Mutating a nanobody against 2-iminobutanoate/2-iminopropanoate deaminase

The target is 2-iminobutanoate/2-iminopropanoate deaminase: MSSIIRKIINTSKAPAAIGPYSQAVVVDRTMYVSGQLGMDPASGQLVEGGVQAQTKQALVNMGEILKEAGCGYDSVVKTTVLLADMNDFVSVNDVYKTFFSSSFPARAAYQVAALPRGGLVEIEAVAVLGPLTEVS

The starting nanobody, numbered sequentially along its chain, is: QVQLQESGGGLVQPGGSLRLSCAASGFTFDAYAMSWVRQAPGEGREWVSSITHNGKFTYYADSVKGRFTIARDNVKNTLYLLMDSLKSDDTAVYYCARGGPYNASRFDSWGQGTQVTVSS

Modelled complex:
């Protein structure tokens, strides 16, 4: 019986995992990306500029983790968008759509009681490694 | 000009081995994920394997996992595919493909291909 290979993805270009989690884990060709806050990886602090700035930084952080695994935003098939305030959803979408401009991932979005560090948005993802063929 | 030149194909018996090479020029090789893709007669192109820009992670199609090994030499700007335990189903033209920067999910440049034929 051959074992299933698990790969741990870690890059200094995204916020370090300060706790019992990995930035991302790959099992076979499926990549599970930990929820990304709008945190500057160098300072470890949330970026200024409100929910849109935090959304941009969260997706930039996700992108660095994706690059480390050898994929990109076009590899993402599922996201979950956690909001401190559901009234921010339209503002978050305005930024989100610039990163996922065509074959959009499946998505859940909902409000939570609180996010770590007082964040306004957190985005997690599932990606698939290797090329994807679009069928119509 | 991006150039990808495959070599090392040939005729081999079932159970045999081959090493394919792909010489790359005209771009910053170590900034790109690289892939092998094959096309059997009368079939569409089938992804075989990918490797990250720095060689740290490799991925394989189920049909070749455990038999093929992708590798790269970023000093020589060369991509490799080590093929072991070859089967007749592995008969195809094998292409070296450049992905996007750091991204092997799509391919933006291709080589001319090298023929691998597995027959008794």
């Amino acid at each position: 019986m051959s074992s299933i290979i698990r790969k741990i993805i870690n890059t200094s270009k995204a916020p370090a995992a300060i706790g019992p989690y990995s930035q991302a884990v790959v099992v076979d060709r499926t990549m599970y990306v930990s929820g990304q806050l709008g945190m500057d990886p160098a300072s470890g602090q949330l970026v200024e500029g409100g929910v849109q700035a935090q959304t941009k930084q969260a997706l930039v952080n996700m992108g660095e983790i994706l690059k480390e695994a050898g994929c990109g935003y076009d590899s993402v098939v599922k996201t979950t968008v956690l909001l401190a305030d559901m009234n921010d959803f339209v503002s978050v979408n305005d930024v989100y759509k610039t990163f996922f401009s065509s074959s959009f991932p499946a998505r859940a979005a909902y409000q939570v009681a609180a996010l770590p560090r007082g964040g306004l948005v957190e985005i997690e993802a599932v990606a698939v490694l290797g090329p994807l063929t679009e069928v119509s | 000009q991006v150039q990808l030149q495959e070599s090392g194909g040939g005729l081999v018996q079932p159970g045999g081995s081959l090493r394919l090479s792909c010489a790359a020029s005209g771009f910053t090789f170590d900034a790109y994920a690289m892939s092998w893709v094959r096309q059997a007669p009368g079939e569409g192109r089938e992804w075989v394997s990918s490797i990250t820009h720095n060689g740290k992670f490799t991925y394989y199609a189920d049909s070749v996992k455990g038999r093929f090994t992708i590798a790269r030499d970023n000093v020589k700007n060369t991509l490799y595919l080590l093929m072991d335990s070859l089967k007749s189903d592995d008969t195809a033209v094998y292409y070296c493909a450049r992905g996007g920067p750091y991204n092997a999910s799509r391919f933006d440049s291709w080589g001319q291909g090298t023929q691998v034929t597995v027959s008794s």

All structures and binding effects here come from a computer model's assessment of the interface, and none is measured.

In the binder's CDR3 loop, Ala104 makes a backbone-to-backbone hydrogen bond with target Gly70, and Ser105 hydrogen-bonds to target Ser75. How do Ala104Pro and Ser105Pro together alter the interaction? It is predicted to be greatly diminished, and the model finds no reliable placement for the binder. Proline lacks a backbone NH and restricts the chain, so two in a row probably distort the loop.

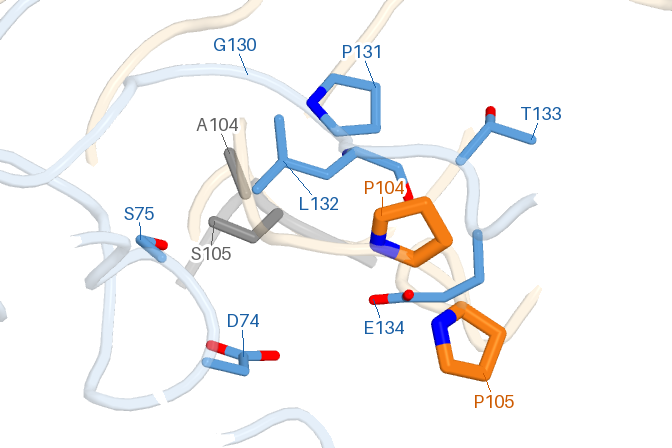
Ala104Pro and Ser105Pro overlaid on the baseline pose near target Ser75 and Pro131, with old side chains gray, new ones orange and target residues blue. Dashes in these pictures mark polar contacts in a single prediction; some don't hold up in repeat predictions, and the text doesn't count them.

The binder's Phe57, in CDR2, rests against target Lys7, Ile9 and Glu68. What does Phe57Asp, paired with Ser105Tyr, do to binding? It weakens predicted binding sharply, again leaving no credible complex. Aspartate may be repelled by target Glu68, and tyrosine may be too large for the serine's place, but their effects cannot be separated.

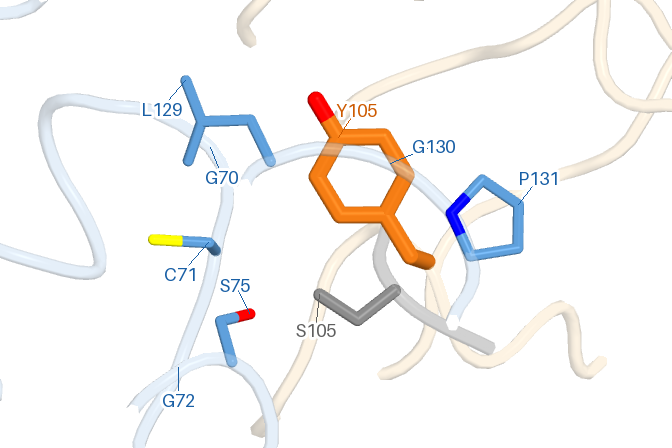
Ser105Tyr near target Ser75, Leu129 and Pro131.

Would we regret ordering Ser105Met alone, giving up the hydroxyl that can bond to target Ser75? Probably, as predicted binding gets worse. Methionine lies against target Leu129, Gly130 and Pro131, while binder Ala104 loses its backbone bond. The longer side chain seems to nudge the loop out of place.

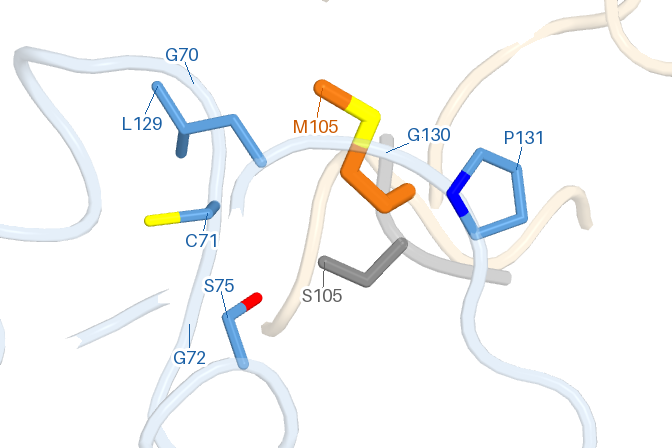
Ser105Met beside target Ser75, Leu129, Gly130 and Pro131.

In CDR3, Tyr102 leans on target Lys67, and Phe107 on target Pro131. What is the predicted consequence of Tyr102Glu with Phe107Met? Decline. The binder shifts, its glutamate meets target Cys71, Gly72, Asp74 and Ser75, and its methionine finds no lasting partner. The new contacts apparently cannot replace those of two aromatic rings.

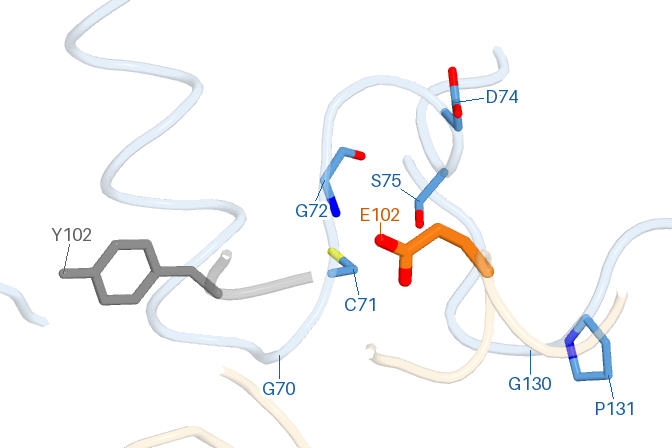
Tyr102Glu in the new pose, among target Cys71, Gly72, Asp74 and Ser75.

Phe57Tyr adds a hydroxyl to the ring beside target Ile9, and Tyr102Phe removes one from the ring beside target Lys67. With both, is binding preserved, improved or reduced? Reduced, the model predicts. Binder Tyr57 bonds to the backbone of target Ile8 and Asn10 but leaves Lys7, while binder Phe102 keeps its contact. These contacts do not clearly explain the loss.

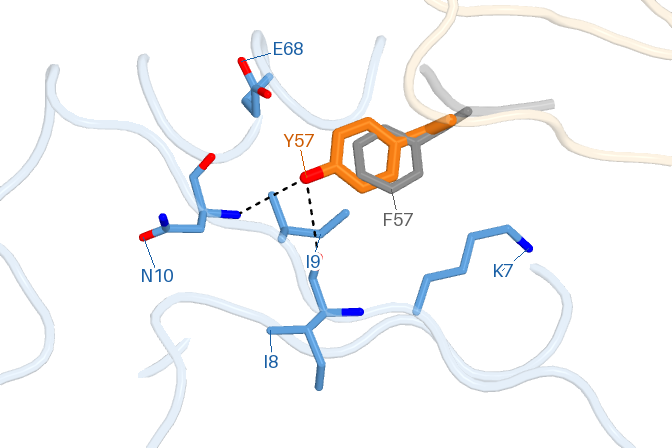
Phe57Tyr beside target Lys7, Ile8, Ile9, Asn10 and Glu68.

Thr52, in CDR2, sits against target Ala69, while Asn103, in CDR3, touches target Cys71 and hydrogen-bonds to Asp74. Does the variant with Thr52Ser and Asn103Ser bind more tightly than the baseline? No, about as tightly in the prediction, so neither mutation is kept. Binder Ser103 still bonds to target Asp74, and Ser52 makes only faint contact. New contacts from binder Ala33 and His53 may offset the hydrogen bonds lost at 104 and 105.

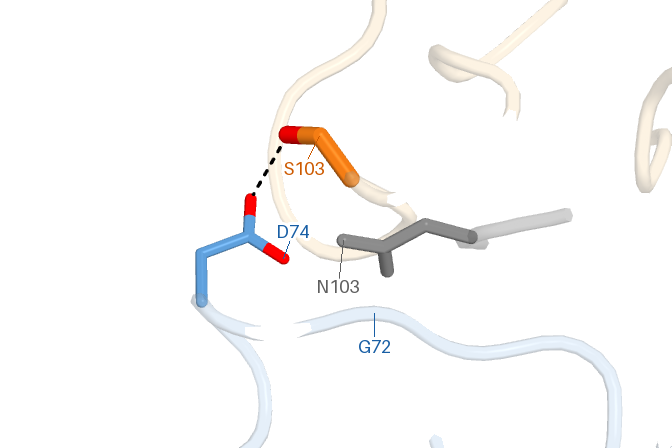
Asn103Ser in the new pose, with target Gly72 and Asp74.

Thr58, in CDR2, hydrogen-bonds through its backbone to target Lys7. How does Thr58Glu alter the interaction? It leaves the predicted interaction essentially unaltered and is not adopted. Glutamate makes the same backbone bond, which suggests that the side chain matters little.

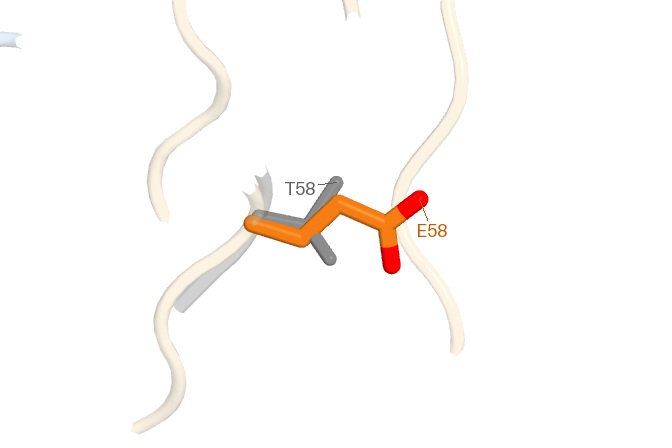
Thr58Glu, with no target residue close enough to draw.

Binder Asn103 and Ser105 bond to target Asp74 and Ser75. What do Asn103Gly and Ser105Gly do to binding? They weaken it greatly in the model. Both bonds vanish, the binder shifts, and its Ala104 loses the backbone bond too. Glycines offer no side-chain partners and probably loosen the loop.

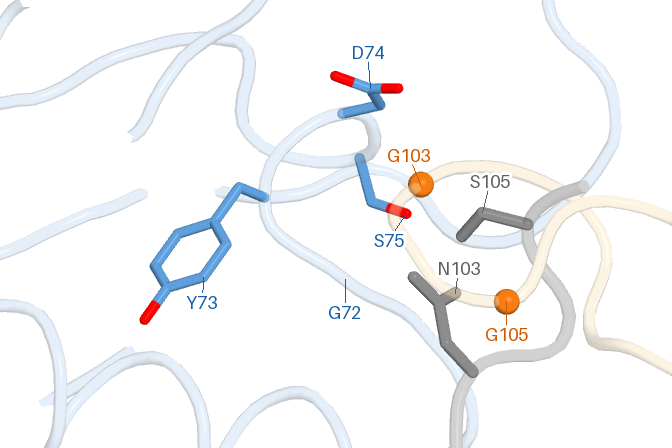
Asn103Gly and Ser105Gly in the new pose, near target Gly72, Asp74 and Ser75.

The baseline is still the starting design, with Phe57 on target Lys7, Ile9 and Glu68, and Thr58 bonded to target Lys7. Would we regret ordering Phe57Trp with Thr58Ala? No, predicted binding improves, and this variant becomes the baseline. Tryptophan covers target Lys7 and Ile9, and alanine only grazes that lysine. Binder Asn103 gains a bond to the backbone of target Gly72, although binder Lys56 loses its salt bridge to target Glu68. The larger ring plausibly fits this surface better, but neither mutation is tested alone.

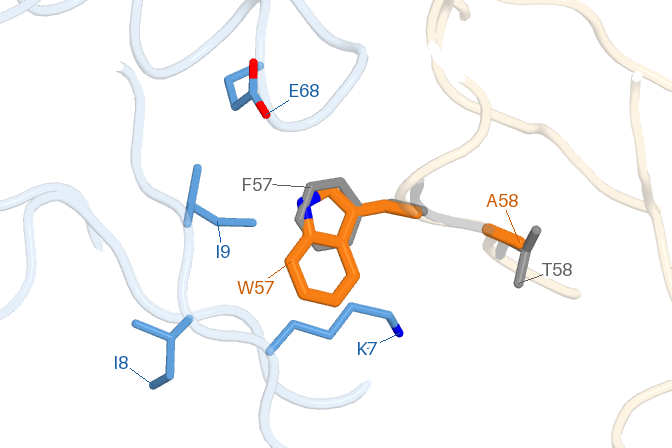
Phe57Trp and Thr58Ala beside target Lys7, Ile8, Ile9 and Glu68.

Binder Ala104 and Ser105 still bond to target Gly70 and Ser75. What verdict describes predicted binding after Ala104Leu with Ser105Ala? Collapse. No dependable arrangement emerges. Leucine may crowd a close backbone approach while alanine removes a bonding hydroxyl, and either could be responsible.

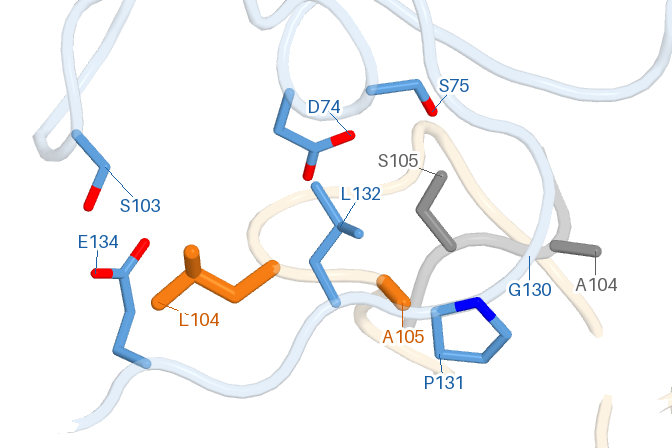
Ala104Leu and Ser105Ala near target Asp74, Ser75 and Pro131.

In this baseline, Tyr102 touches target Lys67 and also pairs its backbone with that of target Cys71. Is binding preserved, improved or reduced following Tyr102Trp? Greatly reduced, by prediction. Tryptophan still reaches the lysine, but the binder's bonds to the backbone of target Cys71 and Gly72 disappear. The bulkier ring probably keeps the loop from settling there.

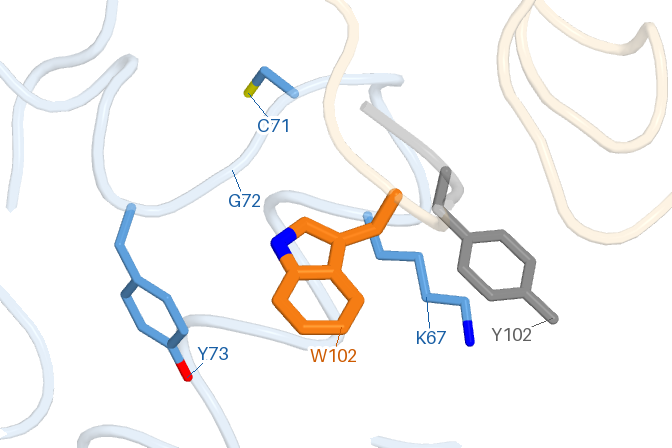
Tyr102Trp with target Lys67, Cys71, Gly72 and Tyr73.

Binder Thr52 still rests on target Ala69. Does the variant with just Thr52Ser bind more tightly than the baseline? Yes, it is predicted to, and it becomes the new baseline. Serine only brushes target Glu68, Ala69 and Gly70, but binder Asn54 and Trp57 now hydrogen-bond to that glutamate, and Lys56 regains its salt bridge. Removing a methyl group may let CDR2 settle around it. The earlier neutral result came with Asn103Ser and the original residues 57 and 58, so context seems to matter.

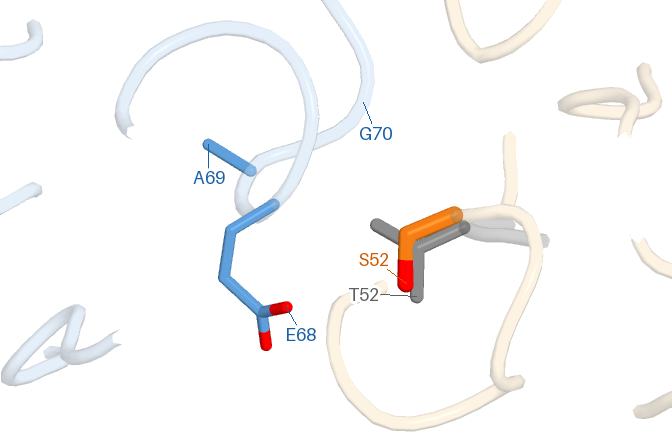
Thr52Ser beside target Glu68, Ala69 and Gly70.

How does Tyr102Arg, replacing the residue that touches target Lys67 and Cys71, alter the interaction? The predicted interaction is much diminished. The binder shifts, the arginine merely skims target Asp74, Gly130 and Pro131, and binder Trp57 lets go of target Glu68. A flexible positive side chain is probably a poor substitute for a ring lying against lysine.

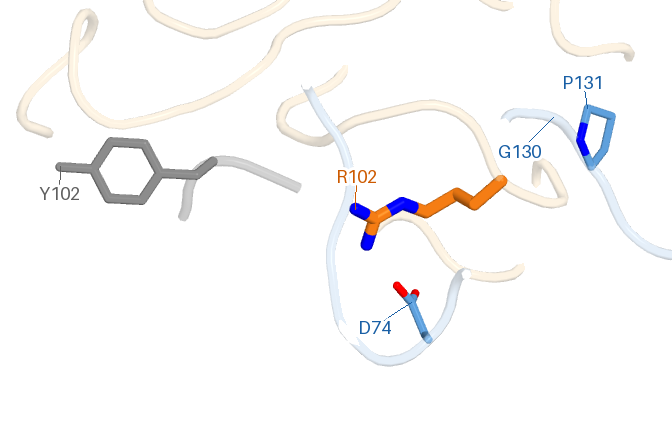
Tyr102Arg in the new pose, near target Asp74, Gly130 and Pro131.

Binder Ala58 hardly reaches target Lys7. What does Ala58Gly do to binding? Nothing notable: predicted binding holds steady, and alanine stays. Glycine restores the backbone bond to that lysine, so the bond appears to be worth little here.

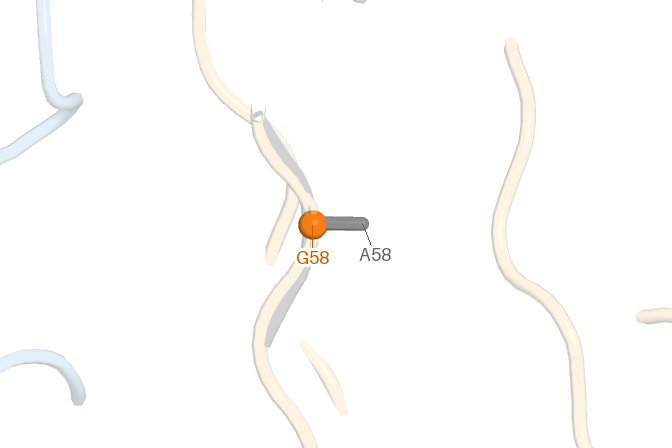
Ala58Gly, with no target residue near enough to show.

Binder Asn103 nestles against target Cys71 and Gly72, bonding to the latter's backbone and to Asp74. Would we regret ordering Asn103Leu? Probably, since binding is expected to worsen. Leucine touches target Asp74 but makes neither hydrogen bond, and binder Tyr102 loses its backbone pairing. The two side chains are similar in size, which points to polarity as the missing property.

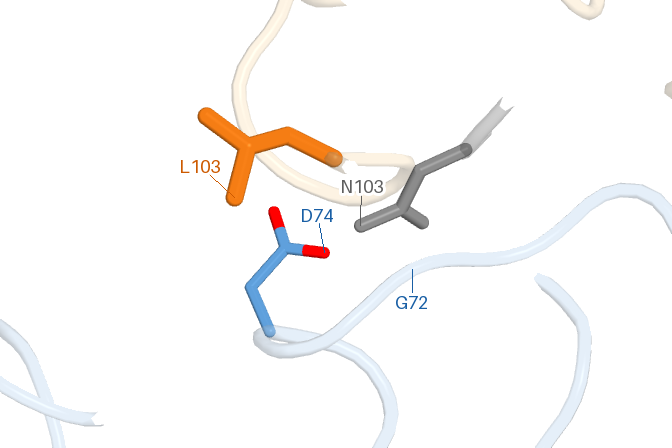
Asn103Leu in the new pose, with target Gly72 and Asp74.

Arg106, in CDR3, forms a salt bridge with target Asp74. What is the predicted binding consequence of Arg106Tyr? Negligible. Tyrosine scarcely meets the aspartate, so the bridge may contribute little, perhaps because binder Asn103 also engages that charge. The baseline keeps arginine.

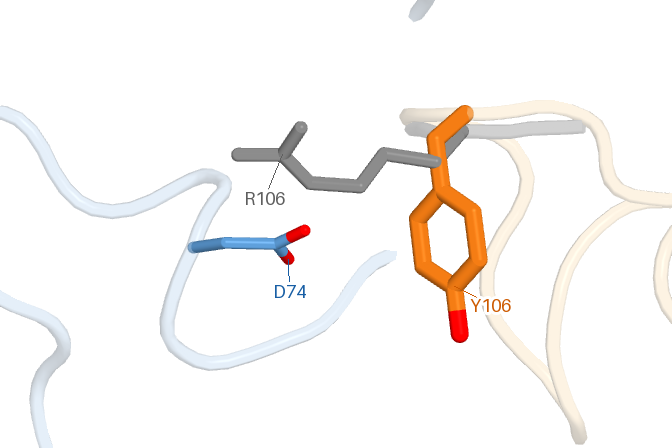
Arg106Tyr beside target Asp74.

Binder Tyr102 and Asn103 together hold target Lys67, Cys71, Gly72 and Asp74, whereas Ser52 only brushes target Glu68, Ala69 and Gly70. Is binding preserved, improved or reduced following Ser52Asp? Severely reduced in the model, which can no longer place the binder reliably. A negative charge close to target Glu68 and nearby backbone carbonyls is the likely trouble.

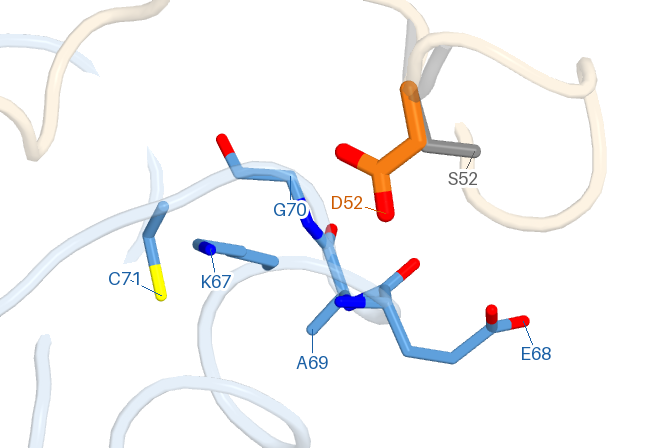
Ser52Asp overlaid on the baseline pose, near target Glu68, Ala69 and Gly70.

Tyr102Arg and Asn103Ser replace the neighbors that bond to target Cys71, Gly72 and Asp74. Does this variant bind more tightly than the baseline? No, it is predicted to bind far less tightly. Arginine pairs its backbone with target Tyr73 instead, serine keeps the bond to target Asp74, and binder Lys56 and Trp57 lose target Glu68. Since Tyr102Arg alone is also very damaging, it could account for the loss.

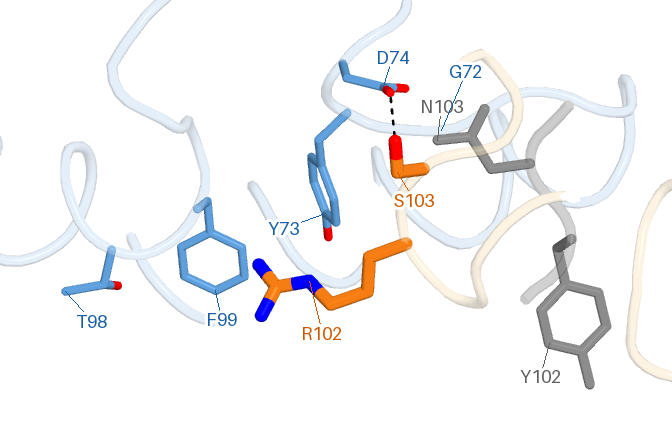
Tyr102Arg and Asn103Ser in the new pose, near target Gly72, Tyr73 and Asp74.

The best design carries Thr52Ser, Phe57Trp and Thr58Ala, and is predicted to bind far better than the start: QVQLQESGGGLVQPGGSLRLSCAASGFTFDAYAMSWVRQAPGEGREWVSSISHNGKWAYYADSVKGRFTIARDNVKNTLYLLMDSLKSDDTAVYYCARGGPYNASRFDSWGQGTQVTVSS

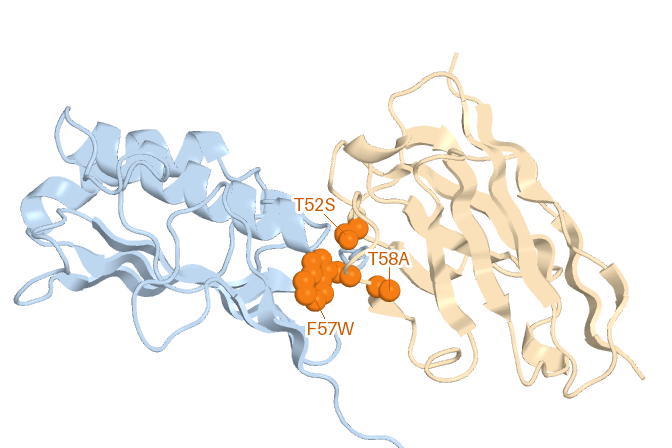
The final complex, with the target pale blue, the binder pale orange and the side chains from Thr52Ser, Phe57Trp and Thr58Ala as orange spheres.

What, then, does this target want from a binder? In CDR2, the predictions favor a small, uncharged serine at 52 and tryptophan at 57, tested alongside Ala58. The ring lies over target Lys7, Ile8 and Ile9, and joins binder Asn54 and Lys56 in engaging target Glu68. In CDR3, they favor Tyr102, a polar residue such as asparagine at 103, and the small Ala104 and Ser105, which together hydrogen-bond along the target from Gly70 to Ser75.

Binder Trp47, Tyr59 and Phe107 add aromatic packing around target Leu129 to Pro131, and binder Lys65 pairs with target Asp28, though none is tested alone. Binder positions 58 and 106 tolerate the changes tried. The predictions argue against aspartate at 52, replacing Tyr102, leucine at 103, and bulk, paired prolines or paired glycines within 103 to 105.